# Nanobody design against the 5'-deoxynucleotidase HDDC2

Target, HDDC2 from Pterygota: MAAGNCANLLEFLQLVGKLKNIKRTGWVLCHVEDPERIAGHMYRMGIMTFLLDDDKSFDKVRCLKLALVHDLAECIVGDITPCCGVAPEEKHRREDNAMQELAQLAGSCGTELYCLYKEYEEQKTPEAKLVKELDRFDMILQAFEYETVESRPHGLQEFFDSTAGKFSHPLITSLVAELNKQRSEFEKEYSVPK

Starting nanobody, numbered sequentially like the target: QVQLQESGGGLVQPGGSLRLSCIASGRISSNYYMGWFRQVPGKERTFVSGIWLDDDSTYYVNSVKGRFTISRDRAKNTVYLQMNSLKPEDTAVYYCAAIDFLIGTLYWGQGTQVTVSS

Folding the sequences together gives this model.
Amino acid sequence: MAAGNCANLLEFLQLVGKLKNIKRTGWVLCHVEDPERIAGHMYRMGIMTFLLDDDKSFDKVRCLKLALVHDLAECIVGDITPCCGVAPEEKHRREDNAMQELAQLAGSCGTELYCLYKEYEEQKTPEAKLVKELDRFDMILQAFEYETVESRPHGLQEFFDSTAGKFSHPLITSLVAELNKQRSEFEKEYSVPK
Amino acid sequence: QVQLQESGGGLVQPGGSLRLSCIASGRISSNYYMGWFRQVPGKERTFVSGIWLDDDSTYYVNSVKGRFTISRDRAKNTVYLQMNSLKPEDTAVYYCAAIDFLIGTLYWGQGTQVTVSS
Repeated sequence: MAAGNCANLLEFLQLVGKLKNIKRTGWVLCHVEDPERIAGHMYRMGIMTFLLDDDKSFDKVRCLKLALVHDLAECIVGDITPCCGVAPEEKHRREDNAMQELAQLAGSCGTELYCLYKEYEEQKTPEAKLVKELDRFDMILQAFEYETVESRPHGLQEFFDSTAGKFSHPLITSLVAELNKQRSEFEKEYSVPK
Repeated sequence: QVQLQESGGGLVQPGGSLRLSCIASGRISSNYYMGWFRQVPGKERTFVSGIWLDDDSTYYVNSVKGRFTISRDRAKNTVYLQMNSLKPEDTAVYYCAAIDFLIGTLYWGQGTQVTVSS
């Protein structure tokens, strides 16, 4: 590796490292007291790819790479949420510019990072579609965890409403069913007279 | 630490106009997205209009497009919402917000009442 690339690689790593501190905006807008950071969300999505059956319809390693790259641009532009009215095309423009900057800093691996970002954005491959289901599931799992910790049953219902009917993978639909069962049990326990 | 103070609300007849102001104190940089949200009692706050402080790009919820205009005065650290052709459904408490998406911080003002009555 050329020695001149190390300054750029260090800058790349420092930018990526900001994901460890950037709060996810959706939780901030919903008054969650200790919102998760972007990197934690991406990490759990990556772990979830290990749970998927390795079959010929998709590539688990590709899913892992997509999970780790899909929000990478947020280290530069932040977590822009649709509830703030920013048009999807403007969000995509800002994120695309950010990914081009990151790819330039990343040197020889930059093309792969940019291609993974575009693959996820376009939602055409089986892997990109599956990783989108993981993203949605991680969100509702996190929402239930906040409802439980903050004693606010149904307090984050909007996240469940926005993902209804958007799960199709057999493992993920089973996980959603179990999550909903536990959520219903929590709501009953919370309502019991003391 | 950022503090936001709204003003300019009031009672107005349908078809009338109001101009809301939001003065920001504390450190505001060009990476902020500032805007207006509104809340009817018993419902969630909803987005009205926003402006990027780096390039002044503006956004509006569909129900106010063509009637409301967001703008800002860089020297005074103030964001404005010019509200024209007001309708009874615009009645709400209007909140100024400042959002730094890069650190996940959100500041709210205390709100200003806008009442449009026939």

Nothing here is measured: all structures and all effects on binding are model predictions.

## Step 1: W52→Q + G104→Y

In silico, the affinity of the W52→Q + G104→Y variant declines relative to the starting design, which remains the baseline. The mutations remove an aromatic ring from CDR2 and add one to CDR3. Neither design is placed reliably on the target, so contacts cannot explain the decline.

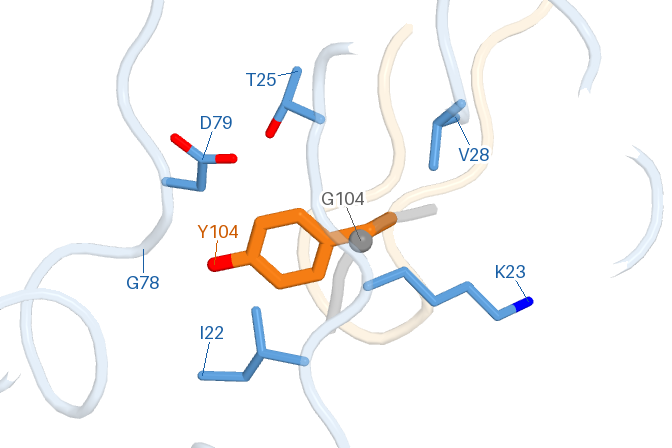
G104→Y with target I22, K23, V28 and D79; in close-ups the old side chain is gray, the new one orange and the target's residues blue. Dashes in these pictures mark polar contacts in a single prediction; some don't hold up in repeat predictions, and the text doesn't count them.

## Step 2: G104→Y

With G104→Y alone, the binder is expected to bind less tightly, and the mutation is dropped. Tyrosine may crowd CDR3 or restrict a backbone that glycine leaves flexible, but the placement is too uncertain to tell.

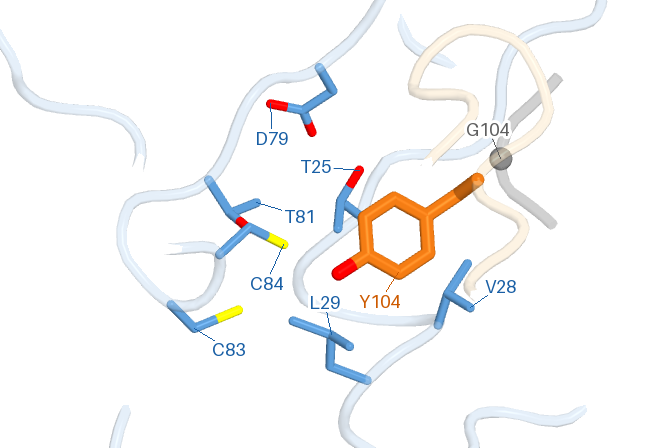
G104→Y with target T25, V28, L29 and D79.

## Step 3: Y59→W

Grafting Y59→W onto the baseline leaves its predicted grip about unchanged. The larger CDR2 ring does not settle the binding mode and is not kept.

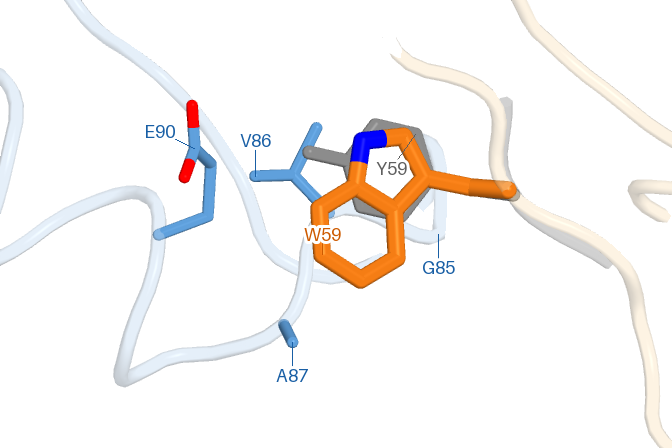
Y59→W with target G85, V86, A87 and E90.

## Step 4: L106→V

The computed affinity of the L106→V variant improves greatly, making it the new baseline. The nanobody now adopts a well-defined position, with V106 of CDR3 against V28 and L29 on a target helix. Valine is shorter than leucine and branches nearer the backbone, which may let the loop sit closer to this hydrophobic patch.

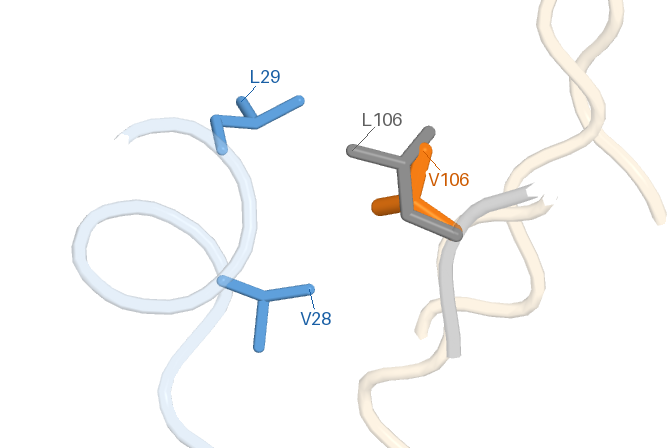
L106→V with target V28 and L29.

## Step 5: F101→Y + L102→M + G104→N

With F101→Y + L102→M + G104→N, the binder is expected to bind much less tightly, and the baseline stands. In the baseline's CDR3, F101 nestles among target T25, G78, D79, I80 and C84 and forms a backbone hydrogen bond with D79. L102 lies against target I76 and V77, while G104 grazes I22, K23 and V28. The variant has no reliable placement, and no single mutation can be blamed.

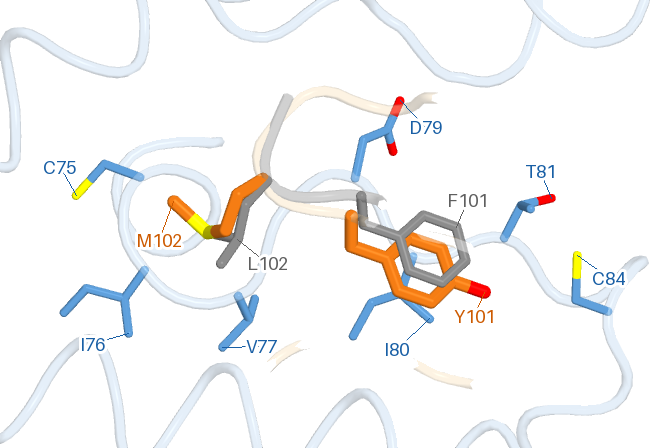
F101→Y + L102→M with target I76, V77, D79, I80 and C84.

## Step 6: Y59→F

Grafting Y59→F onto the baseline improves its predicted grip, and the mutation is kept. Both rings cover target G85, V86, A87 and E90, so this largely nonpolar stretch seems not to need the hydroxyl. Elsewhere, binder D55 gains a salt bridge with target R93, and framework W108 loses contact with target L29. The gain may therefore be partly indirect.

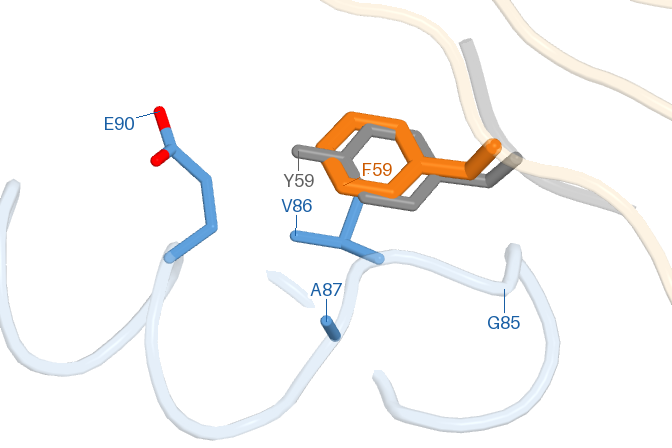
Y59→F with target G85, V86, A87 and E90.

## Step 7: F101→Y

In silico, the F101→Y variant's affinity falls below that of the baseline, which is retained. Tyrosine still meets target T25, G78, D79 and I80 but loses the C84 contact and the backbone hydrogen bond to D79. The added hydroxyl probably shifts the ring in a site that suits a nonpolar group.

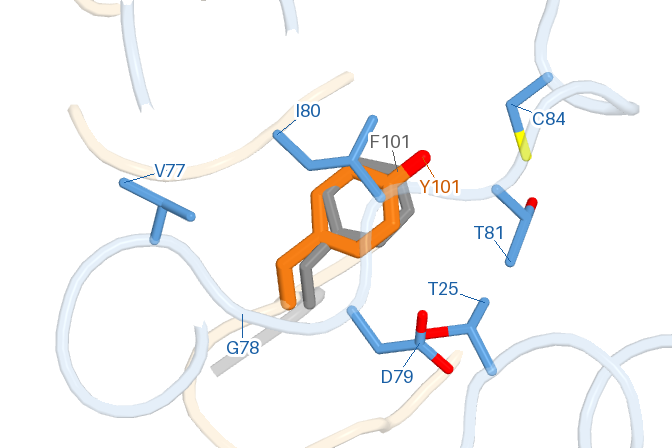
F101→Y with target T25, G78, D79, I80 and C84.

## Step 8: I103→V + T105→D

With I103→V + T105→D, the binder is expected to bind more tightly, and both CDR3 mutations are carried forward. I103 only brushes target N21, I22 and K23, whereas V103 forms a backbone hydrogen bond with K23. T105 has no persistent partner, whereas D105 forms a salt bridge with the same lysine. Holding K23 by both backbone and side chain plausibly explains the gain, though neither mutation is isolated.

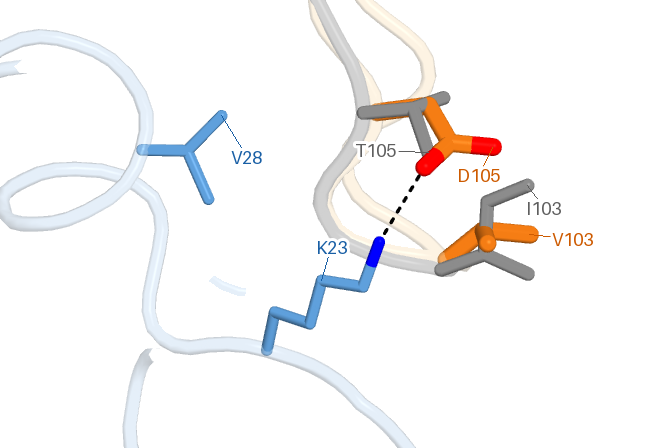
I103→V + T105→D with target K23 and V28.

## Step 9: D54→Y + F101→Y

Grafting D54→Y + F101→Y onto the baseline greatly loosens its predicted grip, and both are discarded. The pair removes the CDR2 charge that forms a salt bridge with target R94 and alters the ring beside target I80 and C84. The binding mode becomes uncertain. F101→Y alone costs less in step 7, which suggests that D54 also matters, although the baselines differ.

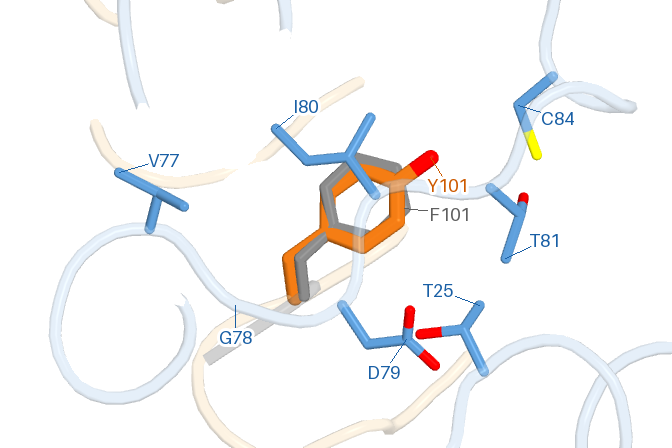
F101→Y with target T25, G78, D79, I80 and C84.

## Step 10: F101→R

The modelled affinity of the F101→R variant declines sharply, so F101 stays. Arginine trades all of the ring's contacts for a hydrogen bond to the backbone of target V77, and binder L102 loses its own V77 contact. As with tyrosine, a more polar side chain appears to fit this site poorly.

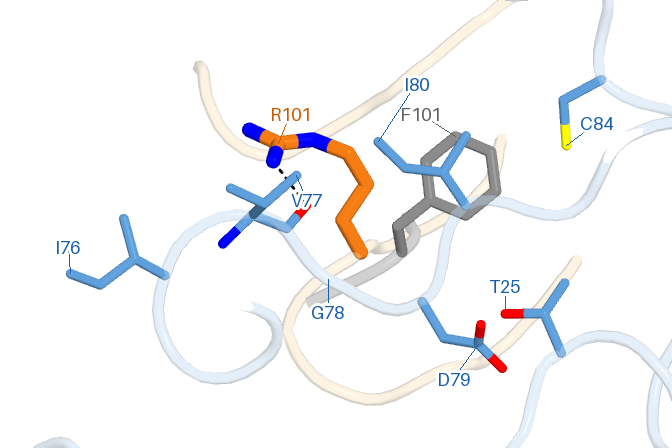
F101→R with target T25, V77, D79, I80 and C84.

## Step 11: F59→Y + V103→I

With the two reversions F59→Y + V103→I, the binder is expected to bind less tightly, and neither is kept. Y59 covers the same target residues as F59, and I103 retains the backbone hydrogen bond to target K23, so that bond does not require valine. The contacts do not explain the decline, but it agrees with the preference for F59 in step 6.

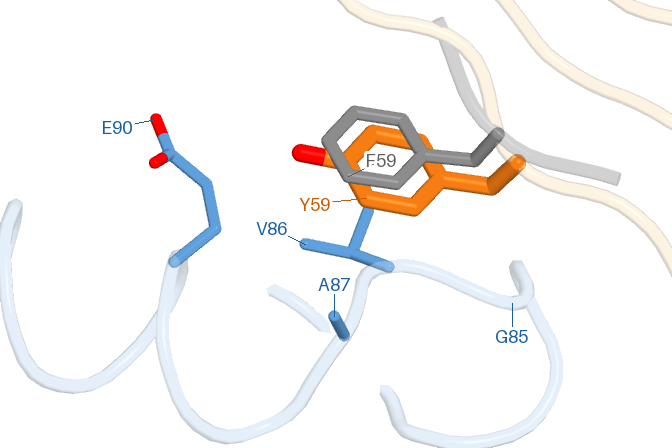
F59→Y with target G85, V86, A87 and E90.

## Step 12: L102→F

Grafting L102→F onto the baseline substantially weakens its predicted hold, so the mutation is dropped. Leucine rests on target I76 and V77; phenylalanine keeps I76 but leaves V77 and reaches K18. The rigid, bulkier ring may be unable to fit where leucine sits.

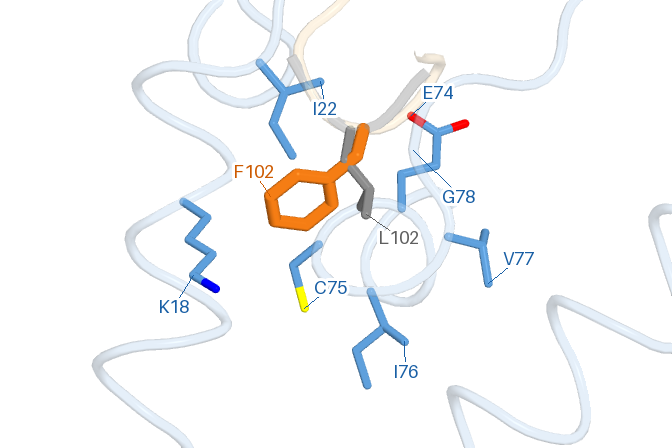
L102→F with target K18, I76 and V77.

## Step 13: D55→N + L102→Q

In silico, the D55→N + L102→Q variant's affinity improves, and it becomes the baseline. D55 in CDR2 forms salt bridges with target R93 and R94 but lies near the like-charged E90. Neutral N55 gives up those bridges and hydrogen-bonds to E90. Q102 keeps the contact with target V77 and adds a hydrogen bond to the I76 backbone. Relieved repulsion, the new hydrogen bonds or both could account for the gain.

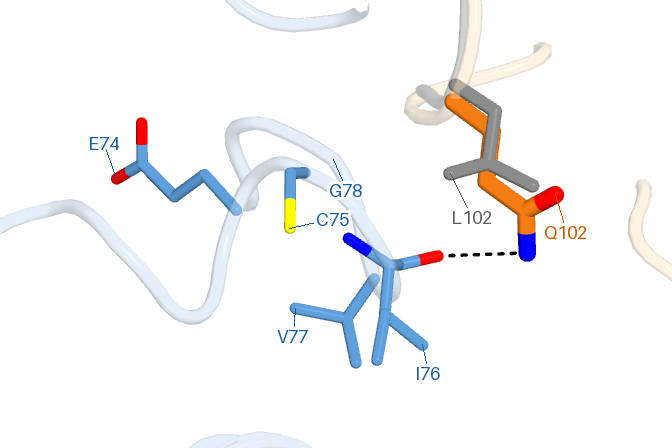
L102→Q with target I76 and V77.

## Step 14: S30→D + V103→H

With S30→D + V103→H, the binder is expected to bind about as tightly, and the baseline is unchanged. Neither serine nor aspartate at CDR1 position 30 engages the target consistently. H103 only skims target I22 and K23, without the backbone hydrogen bond, and binder F37 loses contact with target C84. These losses appear to be cheap or offset.

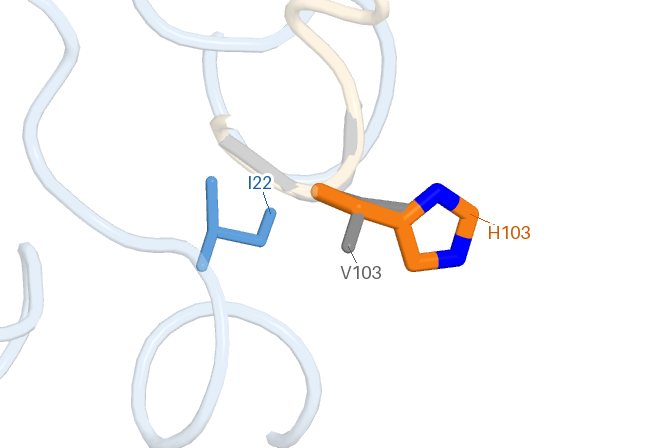
V103→H with target I22.

## Step 15: W52→F + D100→L + V103→H

Grafting W52→F + D100→L + V103→H onto the baseline improves its predicted grip, and all three are kept. In CDR2, F52 retains tryptophan's contacts with target V86 and R94 and exchanges I80 for E90. Position 100 has no lasting target contact before or after, so removing its charge would presumably act indirectly. H103 here preserves the backbone hydrogen bond to target K23, while binder Q102 loses its bond to I76. The credit cannot be apportioned.

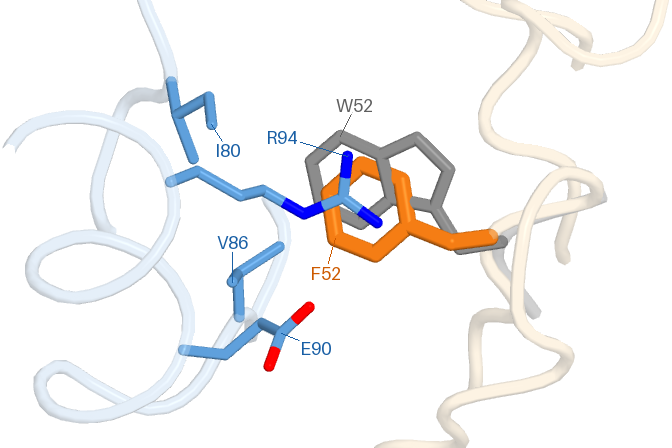
W52→F with target I80, V86, E90 and R94.

## Step 16: Y33→N + S57→L + D105→K

The computed affinity of the Y33→N + S57→L + D105→K variant drops steeply, and the baseline stands. Y33 in CDR1 lies against target C84 and V86 and hydrogen-bonds to the C84 backbone; the shorter N33 only grazes V86. L57 in CDR2 makes fuller contact with target E90 than serine does. K105 cannot form the salt bridge to target K23, and the backbone bond from binder H103 also disappears. Losses at both C84 and K23 probably outweigh the added contact.

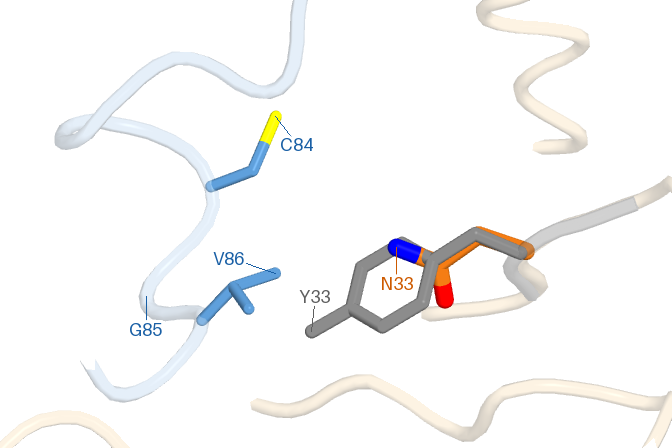
Y33→N with target C84, G85 and V86.

## Step 17: Y33→F + G104→A

With Y33→F + G104→A, the binder is expected to bind less tightly, and neither mutation is kept. Lacking the hydroxyl, F33 retains target V86 but loses both interactions with C84. A104 presses against target K23, and the links from binder H103 and D105 to that lysine vanish, perhaps because the methyl group displaces the loop. Either mutation could be responsible.

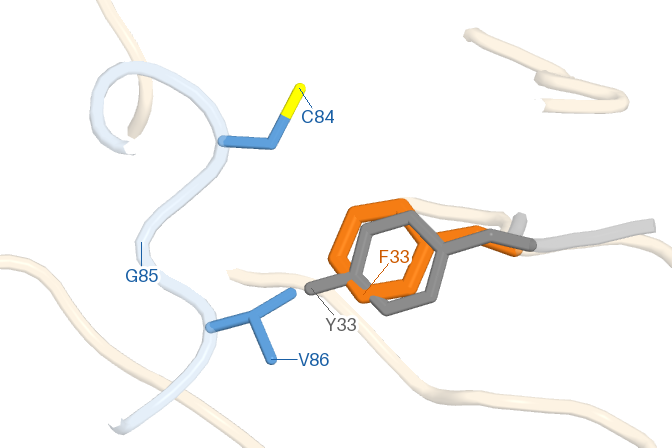
Y33→F with target C84, G85 and V86.

## Final design

The best design comes from step 15 and is predicted to bind far more tightly than the start, with a confidently modelled interface. It carries W52→F + D55→N + Y59→F + D100→L + L102→Q + I103→H + T105→D + L106→V.

Final sequence: QVQLQESGGGLVQPGGSLRLSCIASGRISSNYYMGWFRQVPGKERTFVSGIFLDNDSTFYVNSVKGRFTISRDRAKNTVYLQMNSLKPEDTAVYYCAAILFQHGDVYWGQGTQVTVSS

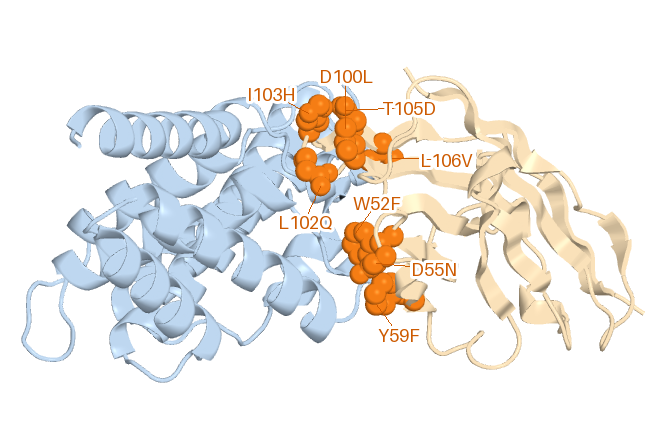
The final complex, with the target pale blue, the binder pale orange and the side chains that differ from the start as orange spheres.

## What the predictions favor

In CDR3, the predictions favor compact, nonpolar V106 against target V28 and L29, with framework W108 also meeting L29 in the final model. They favor unmodified F101 among target T25, G78, D79, I80 and C84, and a nonaromatic side chain such as Q102 beside V77. Target K23 is held by acidic D105 and by the backbone of position 103, which tolerates several side chains.

Along the target's C84–R94 stretch, the favored binder offers aromatic rings at 33, 47, 52 and 59, with a hydroxyl at 33 for the C84 backbone and none at 59. Acidic D54 pairs with target R94, while neutral N55 hydrogen-bonds to both E90 and R94. Several of these preferences rest on combined mutations, and F47 is never varied.

The clearest things to avoid are tyrosine or arginine at 101 and phenylalanine at 102. Every variant that replaces Y33, D54 or G104, or makes 105 positive, also has lower predicted affinity, though among these only G104→Y is tested alone.